The target here was a response regulatory domain, the kind of bacterial signaling module that is typically switched by phosphorylation of an aspartate. The binder was a nanobody, a single antibody domain that reaches its target mainly through three loops, CDR1 to CDR3. Every structure and outcome described below was computed, and none was measured in a laboratory.

Target sequence: MPNILIGDDDEELTQLLQEYLHNHGIHCDCVHDGAAVIQRLKAVAHDDSAYDLLVLDIMMPKIDGLSVLRQLPNISDMPVIMLTAKG
Starting nanobody: EVQLVESGGGLVQTGDSLRLSCAASGSGVINYALAWFRQAPGKQRELVARVFPGGNTVYADFAKVRFTISRDTAKQTVYLQMSSLRPEDTAVYYCAVRIDLDRYWGQGTQVTVSS

Folding the sequences together gives this model.
Amino acid sequence: MPNILIGDDDEELTQLLQEYLHNHGIHCDCVHDGAAVIQRLKAVAHDDSAYDLLVLDIMMPKIDGLSVLRQLPNISDMPVIMLTAKG
Amino acid sequence: EVQLVESGGGLVQTGDSLRLSCAASGSGVINYALAWFRQAPGKQRELVARVFPGGNTVYADFAKVRFTISRDTAKQTVYLQMSSLRPEDTAVYYCAVRIDLDRYWGQGTQVTVSS
């Protein structure tokens, strides 16, 4: 069962996505700011099976998605998809 | 093309040390995060250690006191120094790299630790 980590501050959207993906056989965990993303990735770094993909929103509080992306090469080898807000 | 070749395995006794090498070939492969995994008979493959491009390292709990991962970029080689070996460390040890969505594995090197 694929496992996805979603970093996005929109709690209603992430809840809807979590339910939608679950109904299609995809498990996802959601965190809502960039610091939480970094903390989660460091916490699971020893467990290669924790997540298959990080979906990362650029606009998050505390530490934004671009700042997370800059730190990633030294904390995780996880593939990343960036979400951009359409203006 | 990506190619990972492990070496340095063998039969050793409890308490011995052993250094494994992973020769990494292919354009820029040595500059990705590289890892050692192991698979004991009847068990799932498990992470032992990973070294990141900036020098950070991560270890499984069983490994973090007794094992050290390192990289020599000039030799395009990643090492796993294993100390105080125990029979439960008996496994095939694999080198691995993830590039984009694909993960590449070596053929593995057998480590057998006798009492």
């Amino acid at each position: 069962m694929p496992n996805i980590l979603i970093g996005d501050d929109d709690e209603e959207l992430t809840q809807l996505l979590q339910e939608y993906l679950h109904n299609h056989g995809i498990h996802c965990d959601c965190v809502h700011d960039g610091a939480a993303v970094i903390q989660r990735l460091k916490a699971v770094a020893h467990d290669d099976s924790a997540y298959d993909l990080l979906v990362l929103d650029i606009m998050m509080p505390k530490i934004d998605g671009l700042s997370v992306l800059r730190q990633l090469p030294n904390i995780s080898d996880m593939p990343v998809i960036m979400l951009t807000a359409k203006g | 093309e990506v190619q990972l070749v492990e070496s340095g395995g063998g039969l050793v006794q409890t308490g011995d040390s052993l250094r494994l090498s992973c020769a990494a070939s292919g354009s820029g492969v040595i500059n990705y995060a590289l890892a050692w995994f192991r698979q004991a008979p009847g068990k799932q493959r498990e992470l032992v250690a990973r070294v990141f491009p900036g020098g950070n390292t991560v270890y499984a709990d069983f490994a973090k006191v007794r094992f050290t991962i390192s990289r020599d970029t000039a030799k395009q080689t990643v090492y796993l120094q294993m100390s105080s070996l125990r029979p439960e460390d008996t496994a095939v040890y694999y080198c691995a790299v993830r590039i984009d969505l694909d993960r590449y594995w070596g053929q593995g090197t057998q480590v057998t630790v006798s009492s």

Numbering runs straight along each chain as shown, not by an antibody scheme. In the starting model, the nanobody sat on two neighboring stretches of the target: a loop at Ala45 to Asp48, and a segment from Asn74 to Pro79. CDR2 covered much of this surface. Its Phe52 lay against Asn74, Ile75 and Ser76, the backbone of Gly54 hydrogen-bonded to Asn74, the side chain of Asn56 reached the backbone of Asn74, and Val58 rested on Ala45 and His46. The target's acidic pair, Asp48 and Asp77, faced binder arginines: Arg50 bridged both, Arg98 in CDR3 paired with Asp77, and Arg103, also in CDR3, paired with Asp48. Leu101 of CDR3 touched Pro79, and Phe37 of the framework leaned on Asp48. This design was the first template.

The first mutant combined F52L and V58L in CDR2 with R103K in CDR3. If I had to sum up the trio in a word, it'd be worse, by a large predicted margin, so the template stayed. Phe52 had covered Asn74 to Ser76, Val58 had touched Ala45 and His46, and Arg103 had bridged Asp48. The model gave no trustworthy pose for the replacements. Leucine is not aromatic, which may have cost contact at position 52, but the three effects cannot be separated.

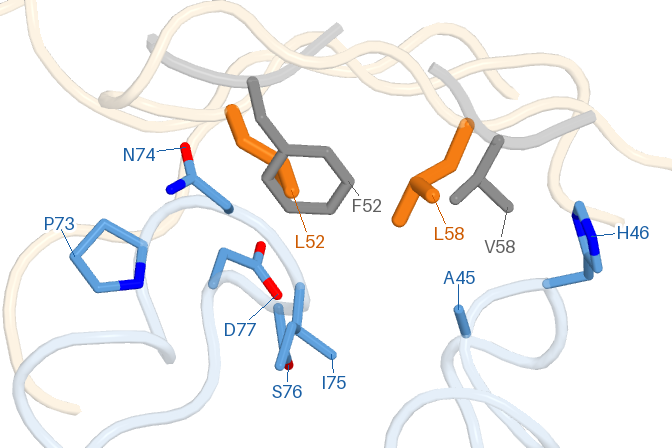
Close-up of F52L and V58L, old side chains gray and new ones orange, near the target's Ala45, His46, Asn74, Ile75 and Ser76 in blue. In every panel, a dashed line is a polar contact in that particular model; the text goes by what most predictions agree on, which may be fewer bonds.

The second mutant carried V29A in CDR1 with F52L and G54S in CDR2. Owing to these mutations, the complex was predicted to weaken, and the template was kept. Val29 had made no steady contact with the target, whereas Phe52 covered Asn74 to Ser76 and Gly54 held Asn74 through its backbone. No reliable pose showed what became of them. Losing the aromatic ring again offers a plausible reason, though not an isolated one.

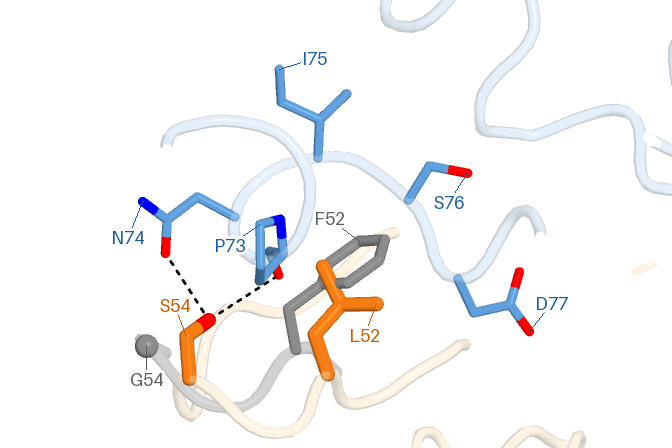
Close-up of F52L and G54S beside the target's Asn74, Ile75 and Ser76.

Next came G55V in CDR2 with D100E and R103I in CDR3. In this variant, predicted recognition of the target was much poorer, and the template did not change. Gly55 had only grazed Asn74, and Asp100 only grazed Pro79. Arg103, by contrast, had bridged Asp48, and isoleucine has no charge with which to do that. This is the likeliest reason, but the new pose was too uncertain to confirm it.

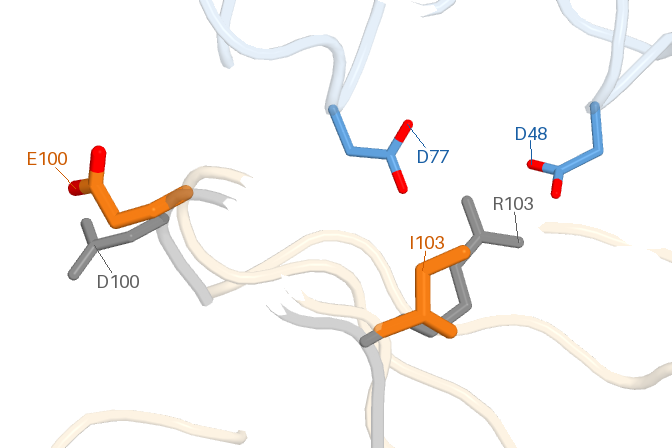
Close-up of D100E and R103I near the target's Asp48 and Asp77.

The mutant after that joined N56D in CDR2 to L101N in CDR3. With both made, the binder was predicted to bind the target better, and the pair became the new template. Asp56 lost the hydrogen bond that Asn56 had made to the backbone of Asn74. Asn101 still touched Pro79, as Leu101 had, and its side chain added a hydrogen bond to the backbone of Val80. That polar gain may have outweighed the loss, although the mutations were not tested apart.

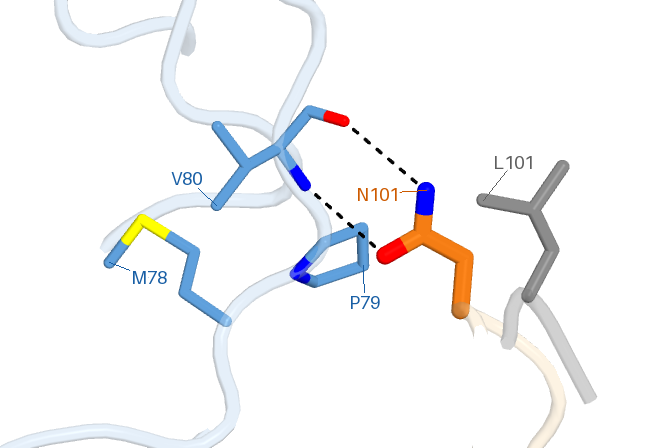
Close-up of L101N near the target's Met78, Pro79 and Val80.

N101T and R103Q then changed two CDR3 positions together. The variant's predicted affinity for the target decreased sharply, and the template remained. In that template, Asn101 held Pro79 and the backbone of Val80, while Arg103 now bridged both Asp48 and Asp77. Glutamine is polar but uncharged, so it could not replace those salt bridges. That probably hurt, though threonine's share is unknown and the pose was unreliable.

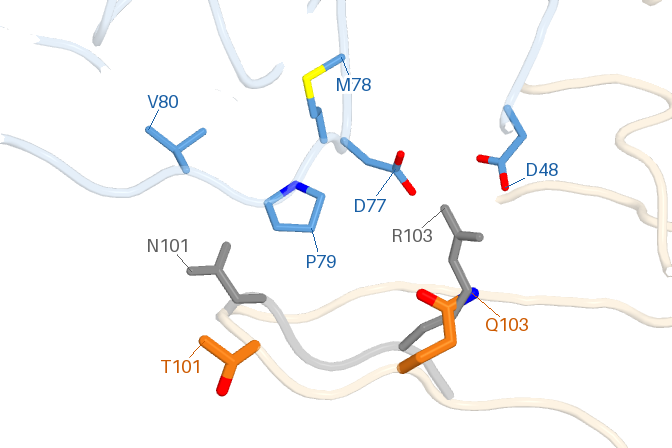
Close-up of N101T and R103Q, with the variant laid onto the earlier design's pose, near the target's Asp48, Asp77, Pro79 and Val80.

Another mutant brought together Y32K in CDR1 with R50K and G54S in CDR2. Summed up in a word, it was better, as predicted, and all three mutations entered the template. Position 32 made no steady contact before or after. Lys50 kept the salt bridges to Asp48 and Asp77 and the packing on Asp77. Ser54 kept the backbone hydrogen bond to Asn74 and added side-chain contact there, a possible source of the gain. Arg98 lost its salt bridge with Asp77, so the contacts did not all point one way.

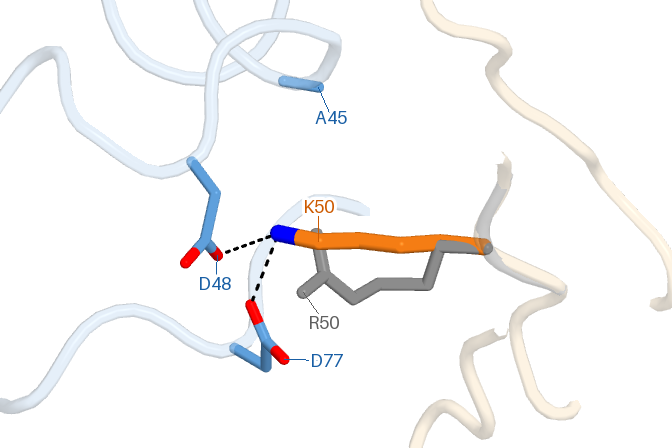
Close-up of R50K near the target's Ala45, Asp48 and Asp77.

D56H and V58F altered the later part of CDR2. Owing to them, the complex was predicted to weaken greatly, and the template was retained. Asp56 had only brushed Asn74, while Val58 rested on Ala45. Phenylalanine is much bulkier than valine and may have crowded that small alanine. No dependable pose was available to test this, and histidine may have contributed.

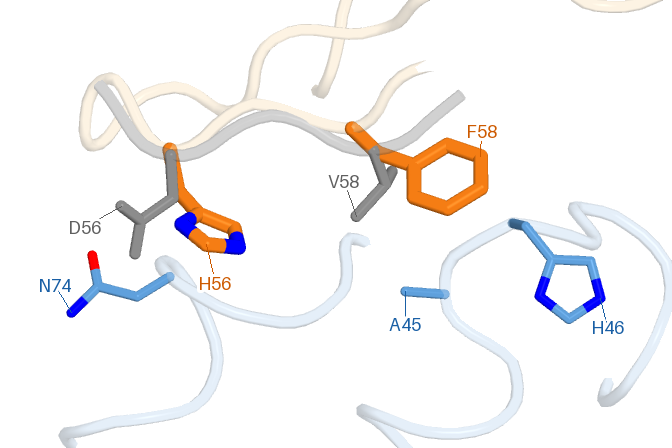
Close-up of D56H and V58F near the target's Ala45, His46 and Asn74.

F52W and S54Y put two larger aromatic side chains into CDR2. In this variant, recognition of the target was predicted to be far poorer, and the template held. Phe52 had covered Asn74, Ile75 and Ser76, with Ser54 beside it on Asn74. Tryptophan preserves aromatic character, so size is the more plausible problem, but the two enlargements came together and left no credible pose.

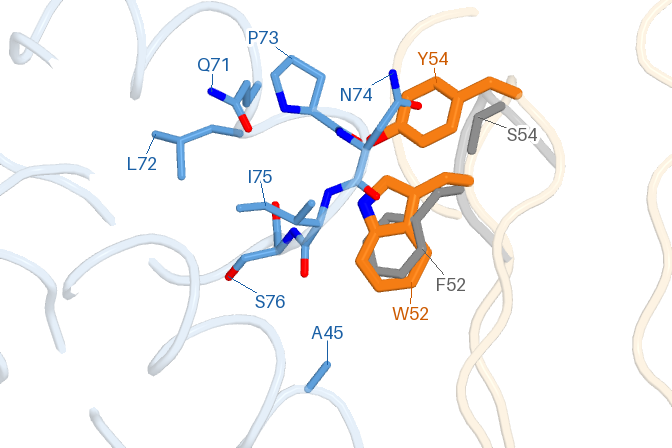
Close-up of F52W and S54Y, with the variant laid onto the earlier design's pose, near the target's Asn74, Ile75 and Ser76.

Y59W in CDR2 was paired with R103Y in CDR3. With these changes, the binder was predicted to bind the target much worse, so the template was unchanged. Tyr59 had made only slight contact with His46. Arg103 had bridged Asp48 and Asp77, and tyrosine, normally uncharged, could not supply those salt bridges. This fits the result, even though no pose could be relied on and Y59W was not tested alone.

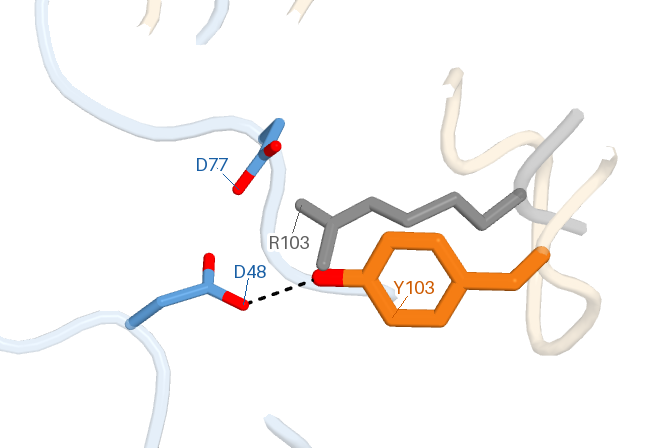
Close-up of R103Y near the target's Asp48 and Asp77.

K50R and P53L were both in CDR2. The variant's predicted affinity decreased, and the template kept Lys50 and Pro53. Arg50 still bridged Asp48 and Asp77 but no longer packed on Asp77. Leu53 kept a light touch on Asn74 and lost the one on Pro73. Arg98 even regained its salt bridge with Asp77. The contacts therefore offer no clear explanation, beyond a possible cost from the lost packing.

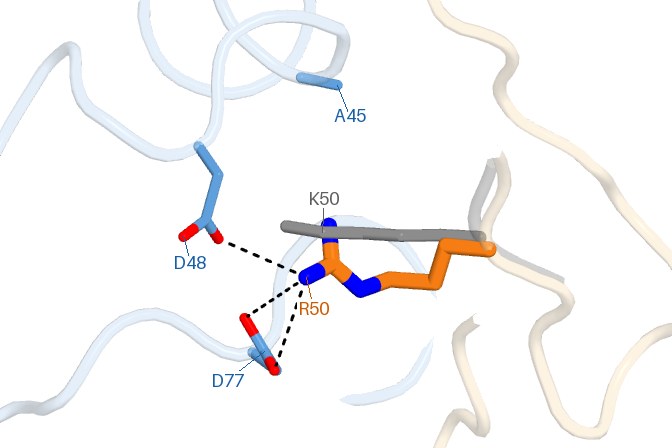
Close-up of K50R near the target's Ala45, Asp48 and Asp77.

S54G and N101L restored the starting residues at two positions. In a word, the pair was worse by prediction, and the template stayed. Gly54 kept its backbone hydrogen bond to Asn74 but lost the side-chain packing. Leu101 still touched Pro79 but, being nonpolar, could not keep the hydrogen bond to the backbone of Val80. Elsewhere, framework residue Leu47 lost its contact with Asp48, and Arg98 its hydrogen bond to the backbone of Asp77. These losses agree with the outcome without ranking the two mutations.

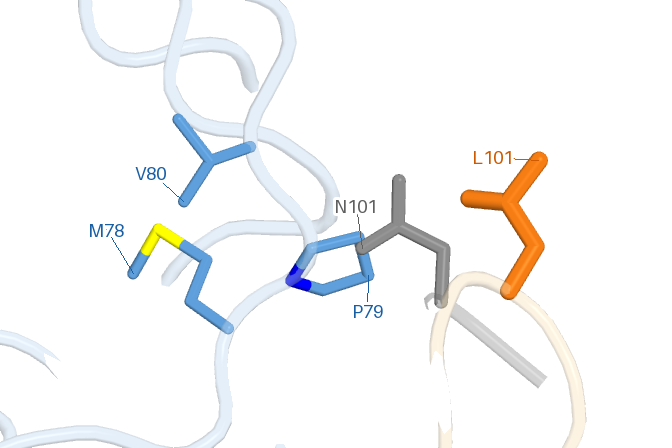
Close-up of N101L near the target's Met78, Pro79 and Val80.

F52K and S54D placed two charged residues in CDR2. Owing to them, the complex was predicted to weaken severely, and the template was not replaced. Phe52 had lain across Asn74 to Ser76, and Ser54 had touched Asn74. Lysine lacks the aromatic surface of phenylalanine, which probably mattered, but aspartate changed at the same time and the pose was not clear enough to assign blame.

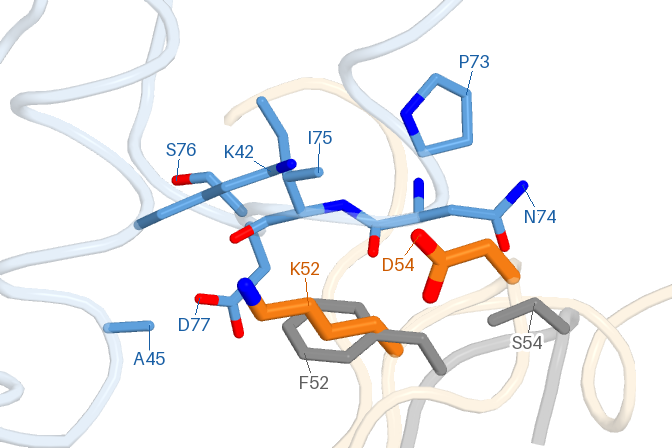
Close-up of F52K and S54D, with the variant laid onto the earlier design's pose, near the target's Asn74, Ile75 and Ser76.

K50R and N101L joined a CDR2 mutation to one in CDR3. In this variant, recognition was predicted to be poorer, and the template remained. Arg50 held both salt bridges but lost its packing on Asp77, and Leu101 lost the hydrogen bond to the backbone of Val80. Two contacts appeared: a side-chain hydrogen bond from Ser54 to Asn74, and a salt bridge from Arg98 to Asp77. Evidently these did not compensate, perhaps because leucine lacks asparagine's polar group.

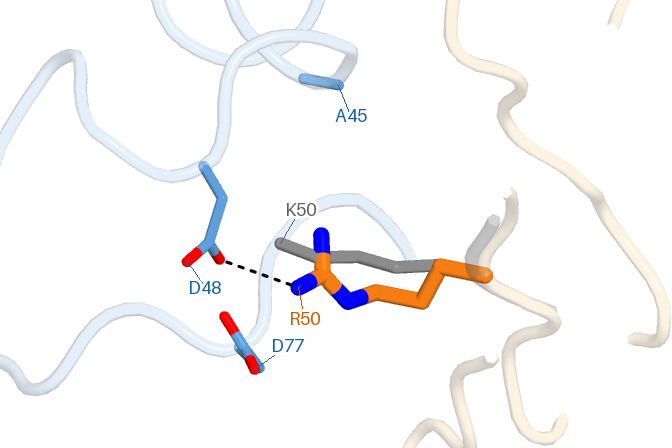
Close-up of K50R near the target's Ala45, Asp48 and Asp77.

S54N and V58A changed CDR2 at two contact points. With both in place, the binder was predicted to bind the target better, and they were carried into the template. Asn54 kept both the backbone hydrogen bond and the packing on Asn74, and Ala58 still rested on Ala45. Because the listed contacts were the same, they do not explain the gain. A smaller residue at 58 may simply have fitted more comfortably.

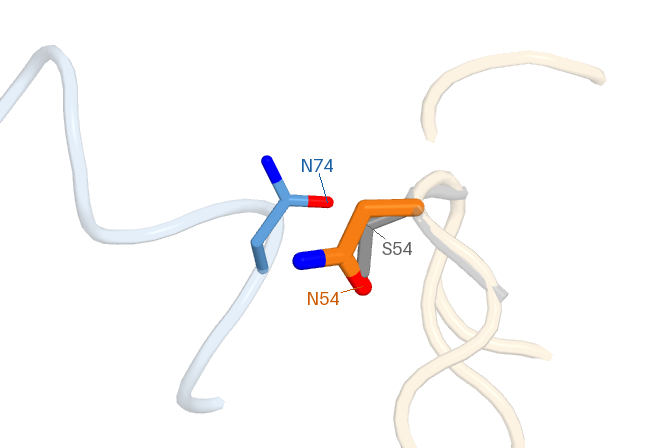
Close-up of S54N beside the target's Asn74.

F52I and D56N were also in CDR2. The variant's predicted affinity fell by a large margin, and the template was kept. Phe52 had covered Asn74, Ile75 and Ser76, while Asp56 barely met Asn74. Isoleucine is greasy but not aromatic, so it may have covered that stretch less well. The pose was too doubtful to show this, and D56N clouds the attribution.

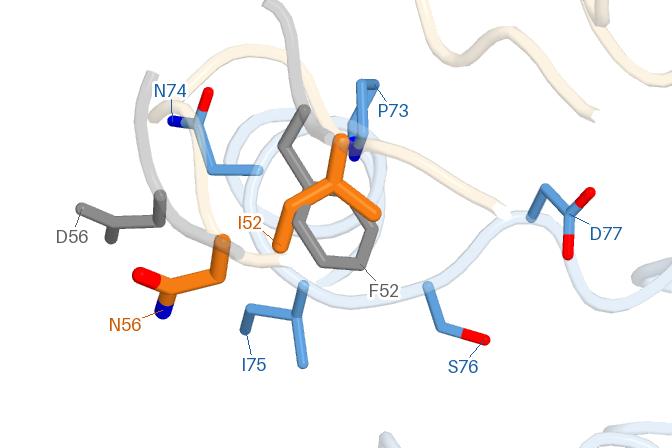
Close-up of F52I and D56N near the target's Asn74, Ile75 and Ser76.

F52W was then combined with N101V. In a word, this was worse, with a large predicted drop, and the template stood. Phe52 had its usual place over Asn74 to Ser76, and Asn101 held Pro79 and the backbone of Val80. Valine cannot make that side-chain hydrogen bond, and tryptophan is larger than phenylalanine. Either could have hurt, and no sound pose distinguished them.

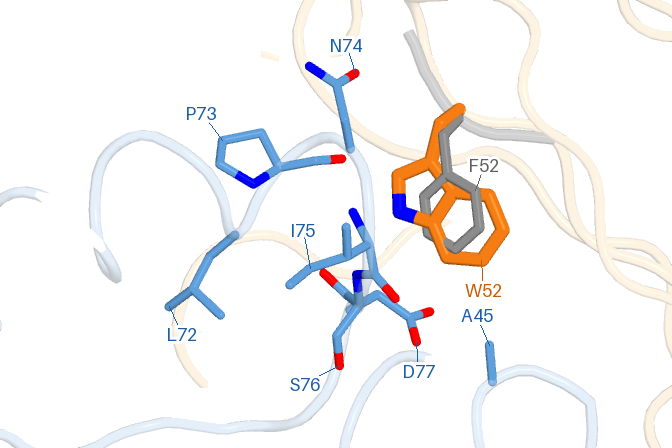
Close-up of F52W, with the variant laid onto the earlier design's pose, near the target's Asn74, Ile75 and Ser76.

A58I in CDR2 accompanied R98K in CDR3. Owing to this pair, the complex was predicted to weaken greatly, and the template did not move. Ala58 had rested on Ala45, and Arg98 had packed on Asp77 and Pro79 while hydrogen-bonding to the backbone of Asp77. Isoleucine's extra bulk may have been unwelcome at 58. Lysine keeps the positive charge, so charge loss cannot explain any harm at 98, and the pose gave no firm answer.

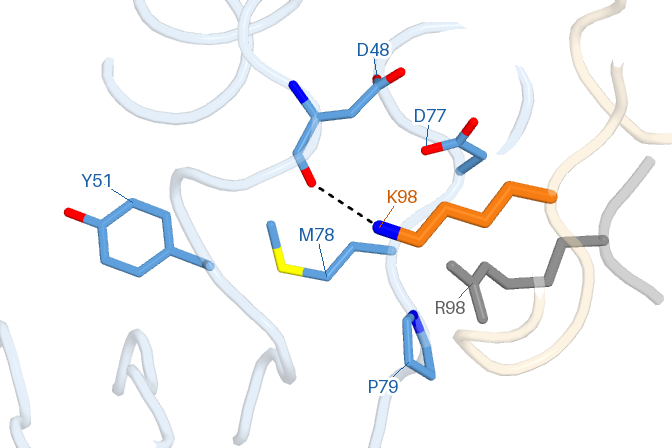
Close-up of R98K near the target's Asp77, Met78 and Pro79.

R98K, N101G and R103K changed three CDR3 positions. In this variant, predicted recognition was far poorer, and the template was left as it was. Arg98 had held Asp77 and Pro79, Asn101 had held Pro79 and the backbone of Val80, and Arg103 had bridged Asp48 and Asp77. Glycine has no side chain to replace asparagine's contacts, a likely loss. Both lysines kept their charge, so charge alone was apparently not enough, but no usable pose separated the three.

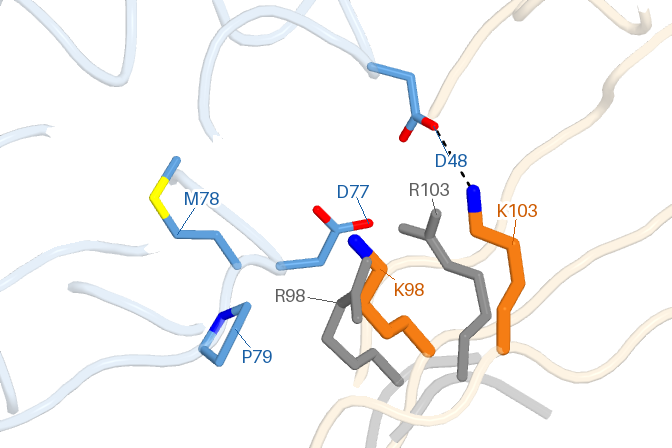
Close-up of R98K and R103K near the target's Asp48, Asp77 and Pro79.

The best design was therefore the template formed by S54N and V58A. It differed from the start by Y32K, R50K, G54N, N56D, V58A and L101N, and was predicted to be a far better binder, with moderate confidence in its interface.

Final nanobody: EVQLVESGGGLVQTGDSLRLSCAASGSGVINKALAWFRQAPGKQRELVAKVFPNGDTAYADFAKVRFTISRDTAKQTVYLQMSSLRPEDTAVYYCAVRIDNDRYWGQGTQVTVSS

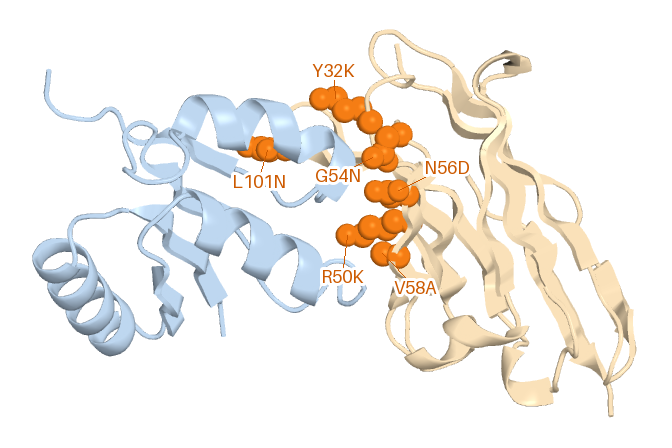
The whole final complex, with the target in pale blue, the binder in pale orange, and the side chains that differ from the start shown as orange spheres.

The predictions favor a binder that matches this target's acidic pair and fits closely around it. For Asp48 and Asp77, they favor arginine at 103: every substitute, lysine included, came with a large loss, though always alongside other mutations. Arginine also looks preferable to lysine at 98, with the same caution. At 50, lysine fared better than arginine in each comparison, but never alone.

Over Asn74 to Ser76, phenylalanine at 52 is the safest choice. Leucine, isoleucine, lysine and tryptophan all appeared in weaker mutants, which suggests a need for an aromatic ring of moderate size. At 54, beside Asn74, serine and then asparagine accompanied gains, whereas tyrosine and aspartate appeared in large losses. Against Ala45, position 58 seems to want a small side chain: alanine came with a gain, and leucine, phenylalanine and isoleucine with losses.

Near Pro79 and Val80, asparagine at 101 is favored, since it adds a hydrogen bond to the backbone of Val80. Leucine, threonine, valine and glycine all fared worse there in combination. The benefits of Lys32 and Asp56 remain unexplained by contacts. Above all, the predictions advise against giving up Arg103, replacing Phe52, or adding bulk at 58.